Designing a minibinder against the toxin ParE1/3/4

A phenylalanine, the only aromatic residue in the site, sits on a helix of the target, the Sphingomonas toxin ParE1/3/4. Nearby lie the target's N-terminal strand and a helix that mixes alanines and other hydrophobic residues with charged ones. All structures and binding effects described here come from computation, not measurement.

Target sequence: MAVELSAEADRDLAELIASGLERYGLAASDRYVARLPEAFEMIDSFPRIARLRDEIDGATRGFPVGVHIIFYQVDDADDVLILRIRHRREDWLAN

Starting binder, 75 residues: MSKNDDNLRFRIDDLKEYIKMIDEAAAKFLKKMRKLAKKGGSMPSSKERKEAMKEFIKYIDEAAKKFIERKRKEE

Folding the sequences together gives this model.
Amino acid sequence: MAVELSAEADRDLAELIASGLERYGLAASDRYVARLPEAFEMIDSFPRIARLRDEIDGATRGFPVGVHIIFYQVDDADDVLILRIRHRREDWLAN
Amino acid sequence: MSKNDDNLRFRIDDLKEYIKMIDEAAAKFLKKMRKLAKKGGSMPSSKERKEAMKEFIKYIDEAAKKFIERKRKEE
């Protein structure tokens, strides 16, 4: 029903959309970007669908979408916080 | 958990509309960049692109807050 984004995730989202449009053009970007709401809906419906990632902190989950990974956490009430949306080839362990 | 007052809470349907808004804003941003390249006779430098991206991100930060406020008023 609802998803919370950190300020960092919102900025990641804006950056990935602008970069995708610049690199791949409008049509390809539109198709790719449409996958993001579907991924958010999946995470909202099944918060624990992605495994916990011990390589980060054991509390963060990563849901892959294309060449990006949605990093998120789930609390005891099944509320989802989207922390970051990072490119697969970035060093997201460096922060 | 990184919950604080800077977090942005969306209904899933509102998030779809928000992403479409970002997409439209990004298209305008890229059109502006192309106009600058034509006036200068060359592509913008790496530094110019970084500064333009910072401005776009700042615009989206403000737009996100306005979007959420508008949706709350509609309830």

The binder pairs a short strand with the target's N-terminal strand and lays two helices against the site, the first covering that phenylalanine, target F40. Each round alters the current lead and is judged against it. Substitutions always refer to the binder.

Round 1 makes A26M in the first helix, where the alanine rests against target A18. Predicted binding is reduced. The methionine reaches target A14, I17, A18 and L21, but binder I19, I22 and M53 lose contact with target F40, L13 and E15, respectively. A bulky side chain here may wedge the helices apart.

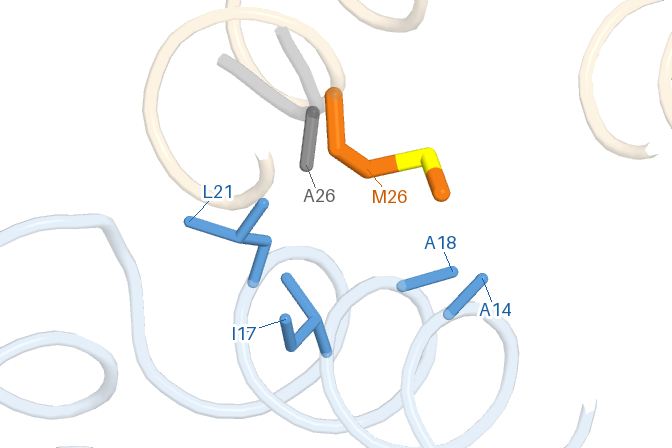
A26M beside target A14, I17, A18 and L21, with the old side chain gray, the new one orange and target residues blue. Here and below, any dashes link polar atoms that lie close in one sampled model; some don't hold up in repeat predictions, and the text doesn't count them.

Round 2 pairs N7Q with R11H. The loop asparagine hydrogen-bonds to target E4, and the strand arginine grazes target M1 and A2. Predicted binding is greatly reduced. The variant cannot be placed reliably on the target, so contacts offer no explanation.

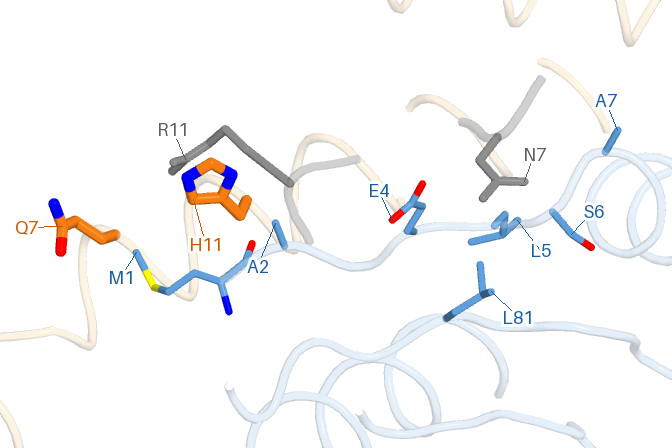
N7Q and R11H, overlaid on the earlier pose, near target M1, A2 and E4.

Round 3 combines L8Y, K16D and I22M. Binder L8 pairs its backbone with target L5 and touches D10; binder K16 meets target P37 and forms a salt bridge with E41; binder I22 contacts target L13, A14 and I17. The result is sharply reduced predicted binding, with no dependable pose. An aspartate facing target E41 could turn attraction into repulsion, but any of the three may be responsible.

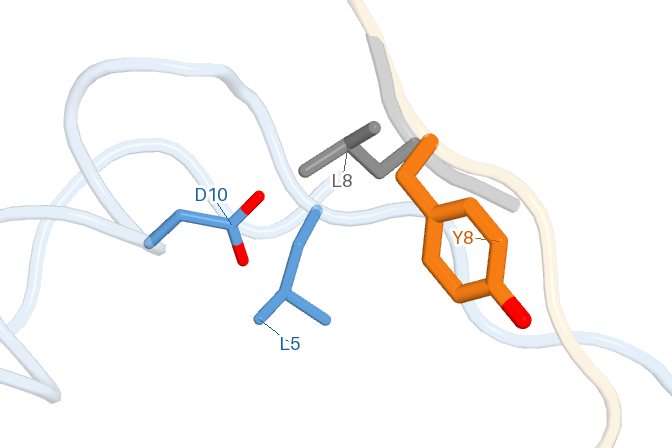
L8Y with target L5 and D10.

Round 4 introduces D23F and E48Q. The aspartate, in the first helix, sits near the like charge of target D30, while the glutamate, in the second, has no lasting target contact. Predicted binding is improved, and this becomes the current lead. Binder F23 nestles among target I17, L21, L26, S29, D30 and V33, and Q48 stays off the interface. Trading repulsion for a ring in a largely hydrophobic patch is a plausible reason, though neither substitution is tested alone.

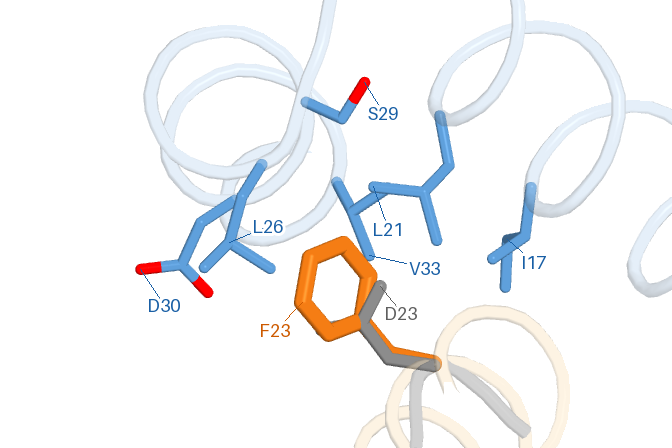
D23F among target I17, L21, L26, S29, D30 and V33.

Round 5 tries Y18T and I60A. The tyrosine, in the first helix, hydrogen-bonds to target D10, and the isoleucine, in the second, touches target A14. Predicted binding is heavily reduced, and the complex's arrangement becomes uncertain. Both side chains shrink, which could cost the hydrogen bond or loosen the binder's own core.

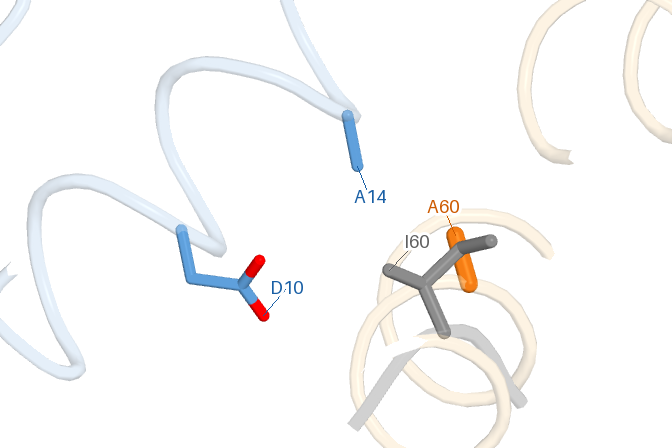
I60A near target D10 and A14.

Round 6 makes R9L in the strand, where the arginine lies against target A2. Predicted binding is essentially unchanged, so the current lead stays. The leucine touches target E4 instead, and binder R49 loses its salt bridge to target E22. Position 9 apparently does not need its charge.

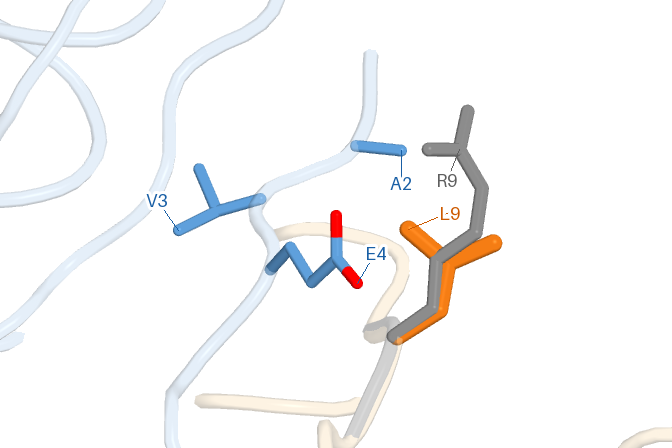
R9L beside target A2, V3 and E4.

Round 7 brings L8F, R11M and I57W. Binder L8 contacts target L5 and D10, binder R11 skims target M1 and A2, and binder I57, in the second helix, meets target R11, A14 and E15. Together they leave predicted binding greatly reduced. Binder F8 keeps the strand pairing and adds target A7, and binder M11 settles against target M1 and A2, but W57 loses target R11. Binder I22, A26 and F56 also shed contacts, suggesting that the added bulk shifts the helices.

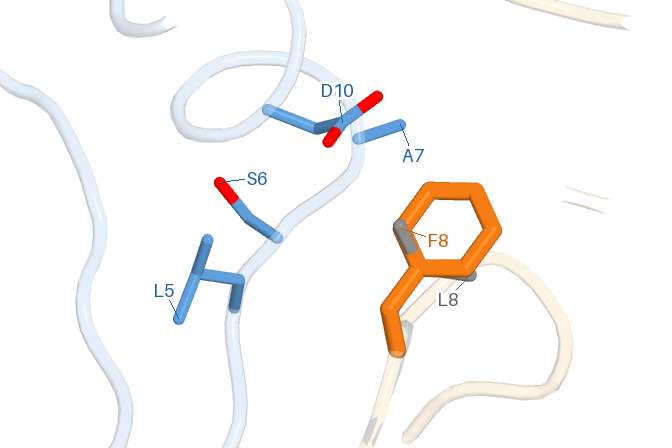
L8F with target L5, S6, A7 and D10.

Round 8 alters the strand with R9M and F10R. The arginine touches target A2; the phenylalanine pairs its backbone with target V3 and covers L5. Predicted binding is severely reduced, and no trustworthy pose emerges. Since position 9 accepts leucine, a charge replacing the ring over target L5 is the likelier cause, though it is not isolated.

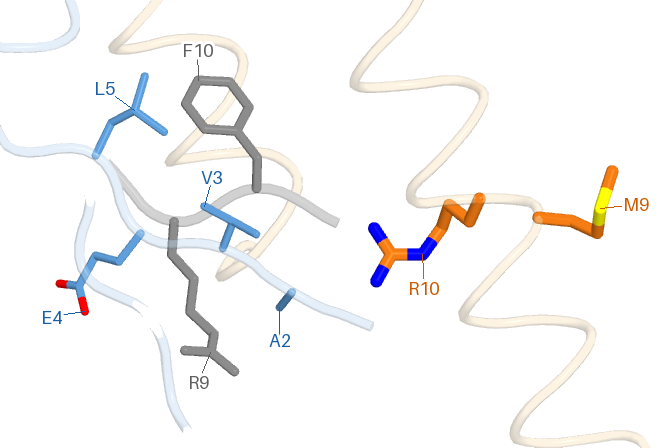
F10R and R9M, overlaid on the earlier pose, along target A2, V3, E4 and L5.

Round 9 tests L8D with R9K, replacing the leucine beside target L5 and D10 and the arginine beside target A2. Here predicted binding is much reduced. The backbone bond survives and the lysine still touches target A2, but the new aspartate lies close to target D10. Repulsion between these acids may contribute.

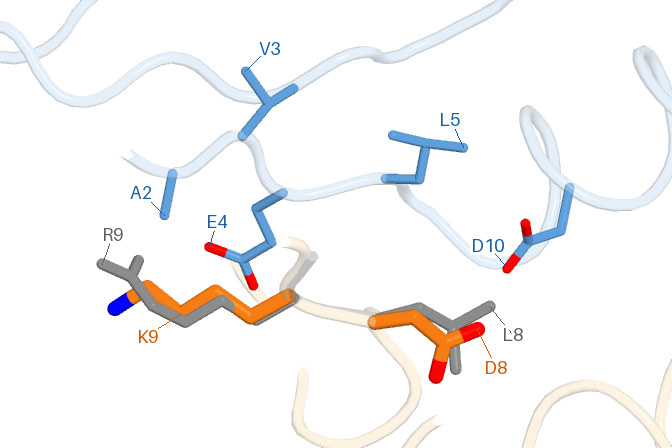
L8D and R9K with target A2, V3, E4, L5 and D10.

Round 10 makes R9A, trimming the side chain that meets target A2. This leaves predicted binding about the same, and the substitution is not kept. The alanine only brushes target V3 and E4, so the side chain here seems to contribute little.

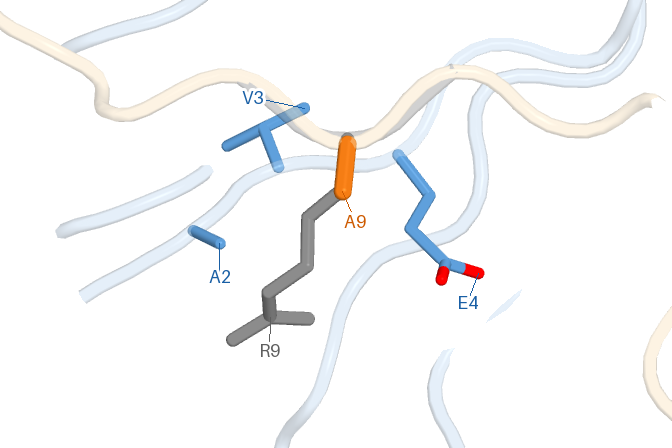
R9A beside target A2, V3 and E4.

Round 11 makes I19K in the first helix, where the isoleucine sits against target L13, P37 and F40. Predicted binding is strongly reduced. The lysine turns toward target V33 and A34 and forms a salt bridge with D30, while binder K16 loses target P37. The new ion pair probably cannot repay the loss of hydrophobic cover around target F40.

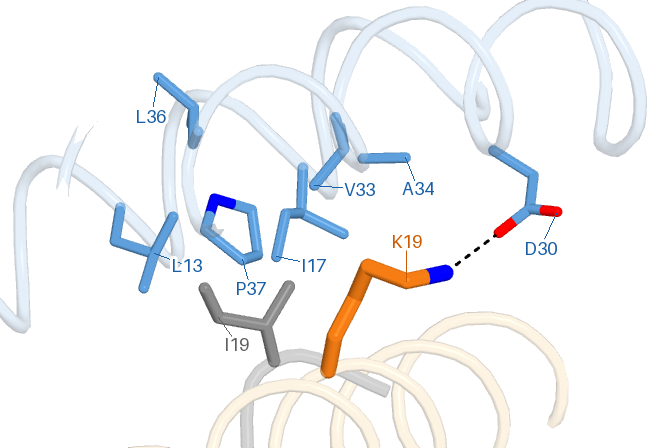
I19K among target L13, D30, V33, A34 and P37.

Round 12 makes L30V farther along that helix, where the leucine touches target L21 and E22. With valine, predicted binding is improved, giving a new current lead. The valine keeps contact with target E22, and binder R34 gains a hydrogen bond to that residue's backbone. The shorter side chain may let the helix settle closer.

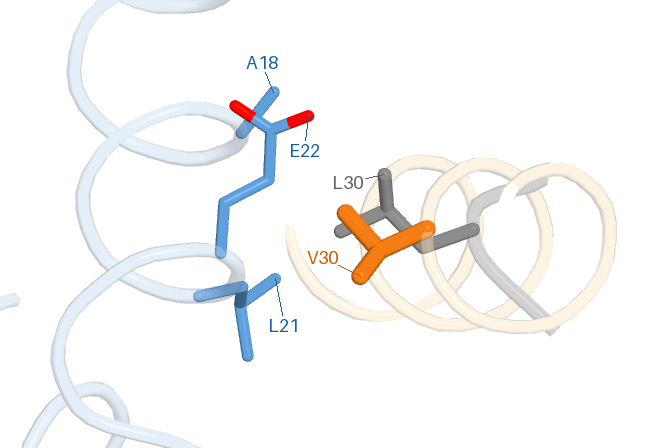
L30V near target A18, L21 and E22.

Round 13 combines M1S, A27I and I60T. The binder's terminal methionine contacts target Q73, D75 and L81; binder A27 lightly touches target L21 and L26; binder I60 meets target A14. Predicted binding is improved, and all three carry forward. The serine only grazes target Q73, the threonine retains target A14, and the isoleucine lies against target L21 and L26. Binder R49 gains a hydrogen bond to target S19, while R34 loses its bond. Fuller cover of the leucines could explain the gain, but the effects cannot be separated.

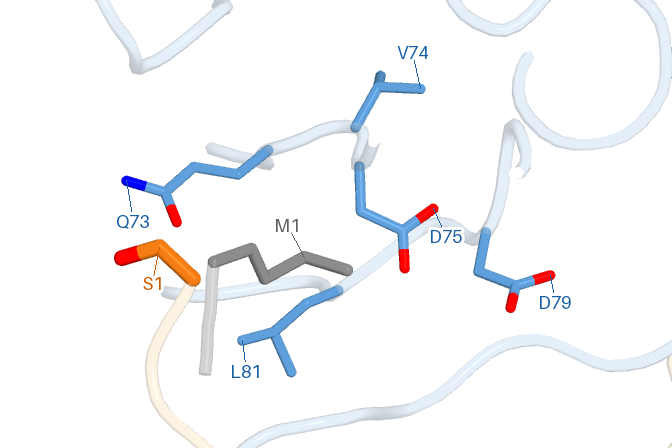
M1S near target Q73, D75 and L81.

Round 14 makes K3Q in the N-terminal loop, where the lysine has no persistent target contact. Predicted binding is effectively unchanged, and the current lead stands. The glutamine also stays clear of the target, which likely explains the indifference.

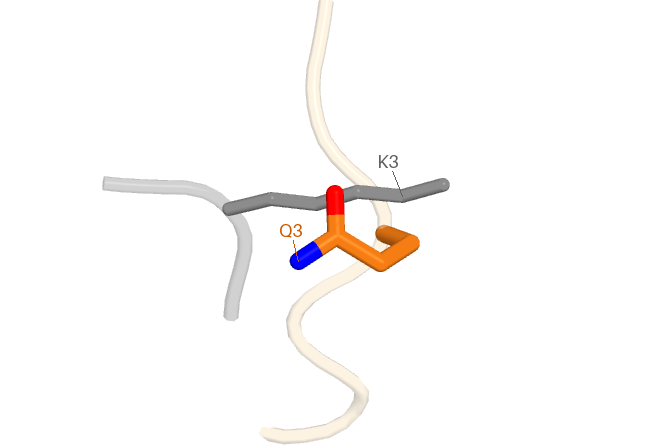
K3Q, with the old binder overlaid on the new pose and no target residue close enough to draw.

Round 15 tries L8V, I22N and M53L. Binder L8 meets target L5 and D10, binder I22 meets target A14 and I17, and binder M53, in the second helix, meets target E15 and A18. The combination gives reduced predicted binding. The valine keeps the backbone bond but loses target D10, the asparagine makes only glancing contacts, and the leucine loses target A18. Thinner hydrophobic packing across these positions is a reasonable explanation.

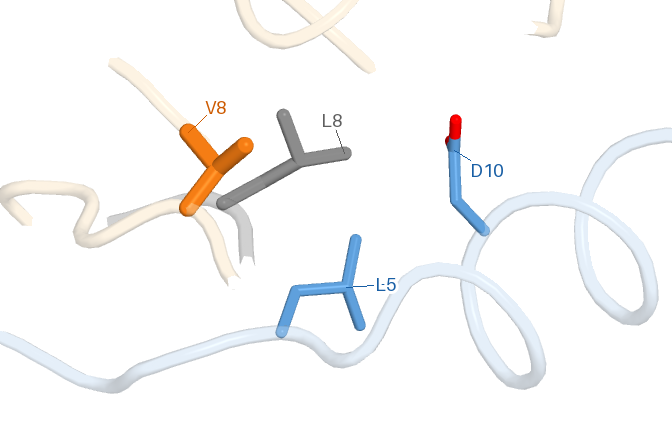
L8V with target L5 and D10.

Round 16 brings L8M, A26D and F29M. The leucine contacts target L5 and D10, the alanine target I17 and A18, and the phenylalanine target A18. Predicted binding is reduced by a wide margin. Binder M8 keeps the leucine's contacts, D26 lies against target A18 and L21, M29 leaves the interface, and I19 loses target F40. As in round 1, a larger residue at position 26 may displace the helix, and burying its charge could add to the cost.

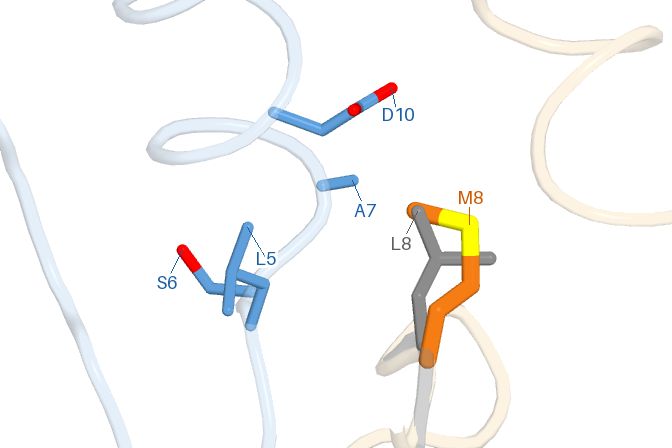
L8M with target L5, S6, A7 and D10.

Round 17 pairs I22V with M33L in the first helix. The isoleucine contacts target A14 and I17, and the methionine just reaches target E22. Predicted binding shows no clear change, so neither is kept. The valine preserves those contacts and the leucine rests more fully on target E22, suggesting that these conservative hydrophobic swaps fit comparably well.

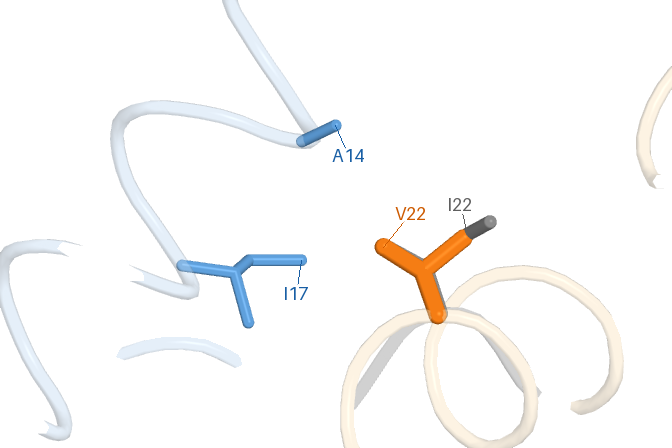
I22V against target A14 and I17.

Round 18 makes I12L and I57Q. Binder I12 forms a backbone hydrogen bond with target M1 and touches F40, E41 and D44; binder I57 touches target R11, A14 and E15. Predicted binding is roughly unchanged, and the current lead remains. The leucine keeps its predecessor's contacts and adds target V3, while the glutamine hydrogen-bonds to the backbone of target R11 but loses A14 and E15. Gains and losses may cancel.

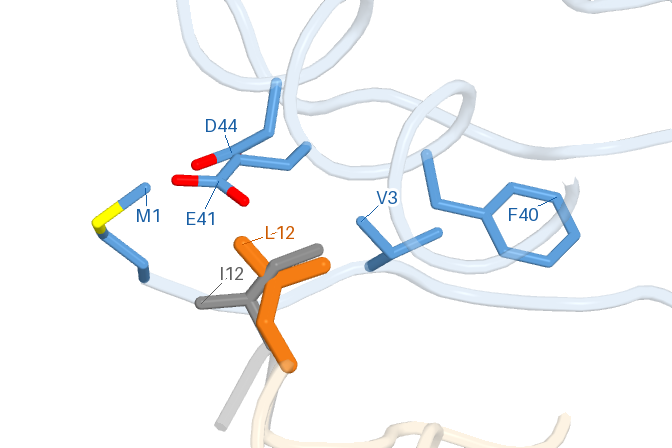
I12L among target M1, V3, F40, E41 and D44.

The best design overall comes from round 13 and carries M1S, D23F, A27I, L30V, E48Q and I60T. Its predicted binding is greatly improved over the start, and its interface is modelled with confidence.

Final binder: SSKNDDNLRFRIDDLKEYIKMIFEAAIKFVKKMRKLAKKGGSMPSSKQRKEAMKEFIKYTDEAAKKFIERKRKEE

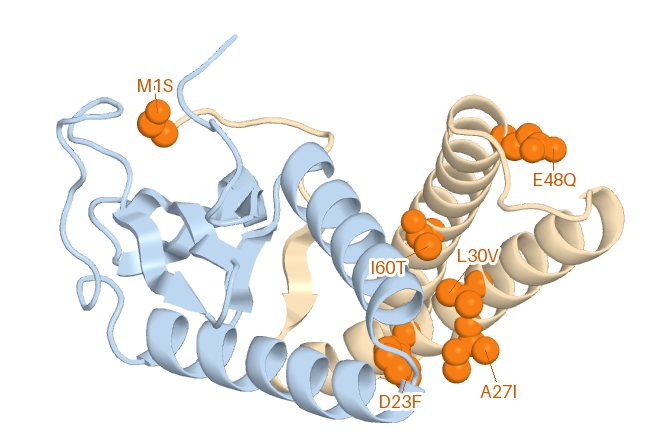
The final complex, with the target pale blue, the binder pale orange and side chains that differ from the start as orange spheres.

For this target, the predictions favor backbone pairing from binder positions 8, 10 and 12 to target L5, V3 and M1. Every variant replacing binder L8 or F10 fares worse, though always alongside other substitutions, whereas position 9 accepts leucine or alanine. Hydrophobic residues at binder 12, 15 and 19 cover target F40, and the favored designs keep binder Y18 bonded to target D10.

The predictions also favor an aromatic at binder 23 and a branched hydrophobe at 27 around target L21 and L26, with isoleucine or valine at 22, a small alanine at 26 and valine rather than leucine at 30. On the second helix, binder M53, F56 and I57 cover the face around target A14 and A18, flanked by salt bridges from binder R49 to target E22 and binder D61 to target R11. They argue against bulk at 26, lysine at 19 and, more tentatively, acids at 8, 16 or 23, which face the target's own acidic residues.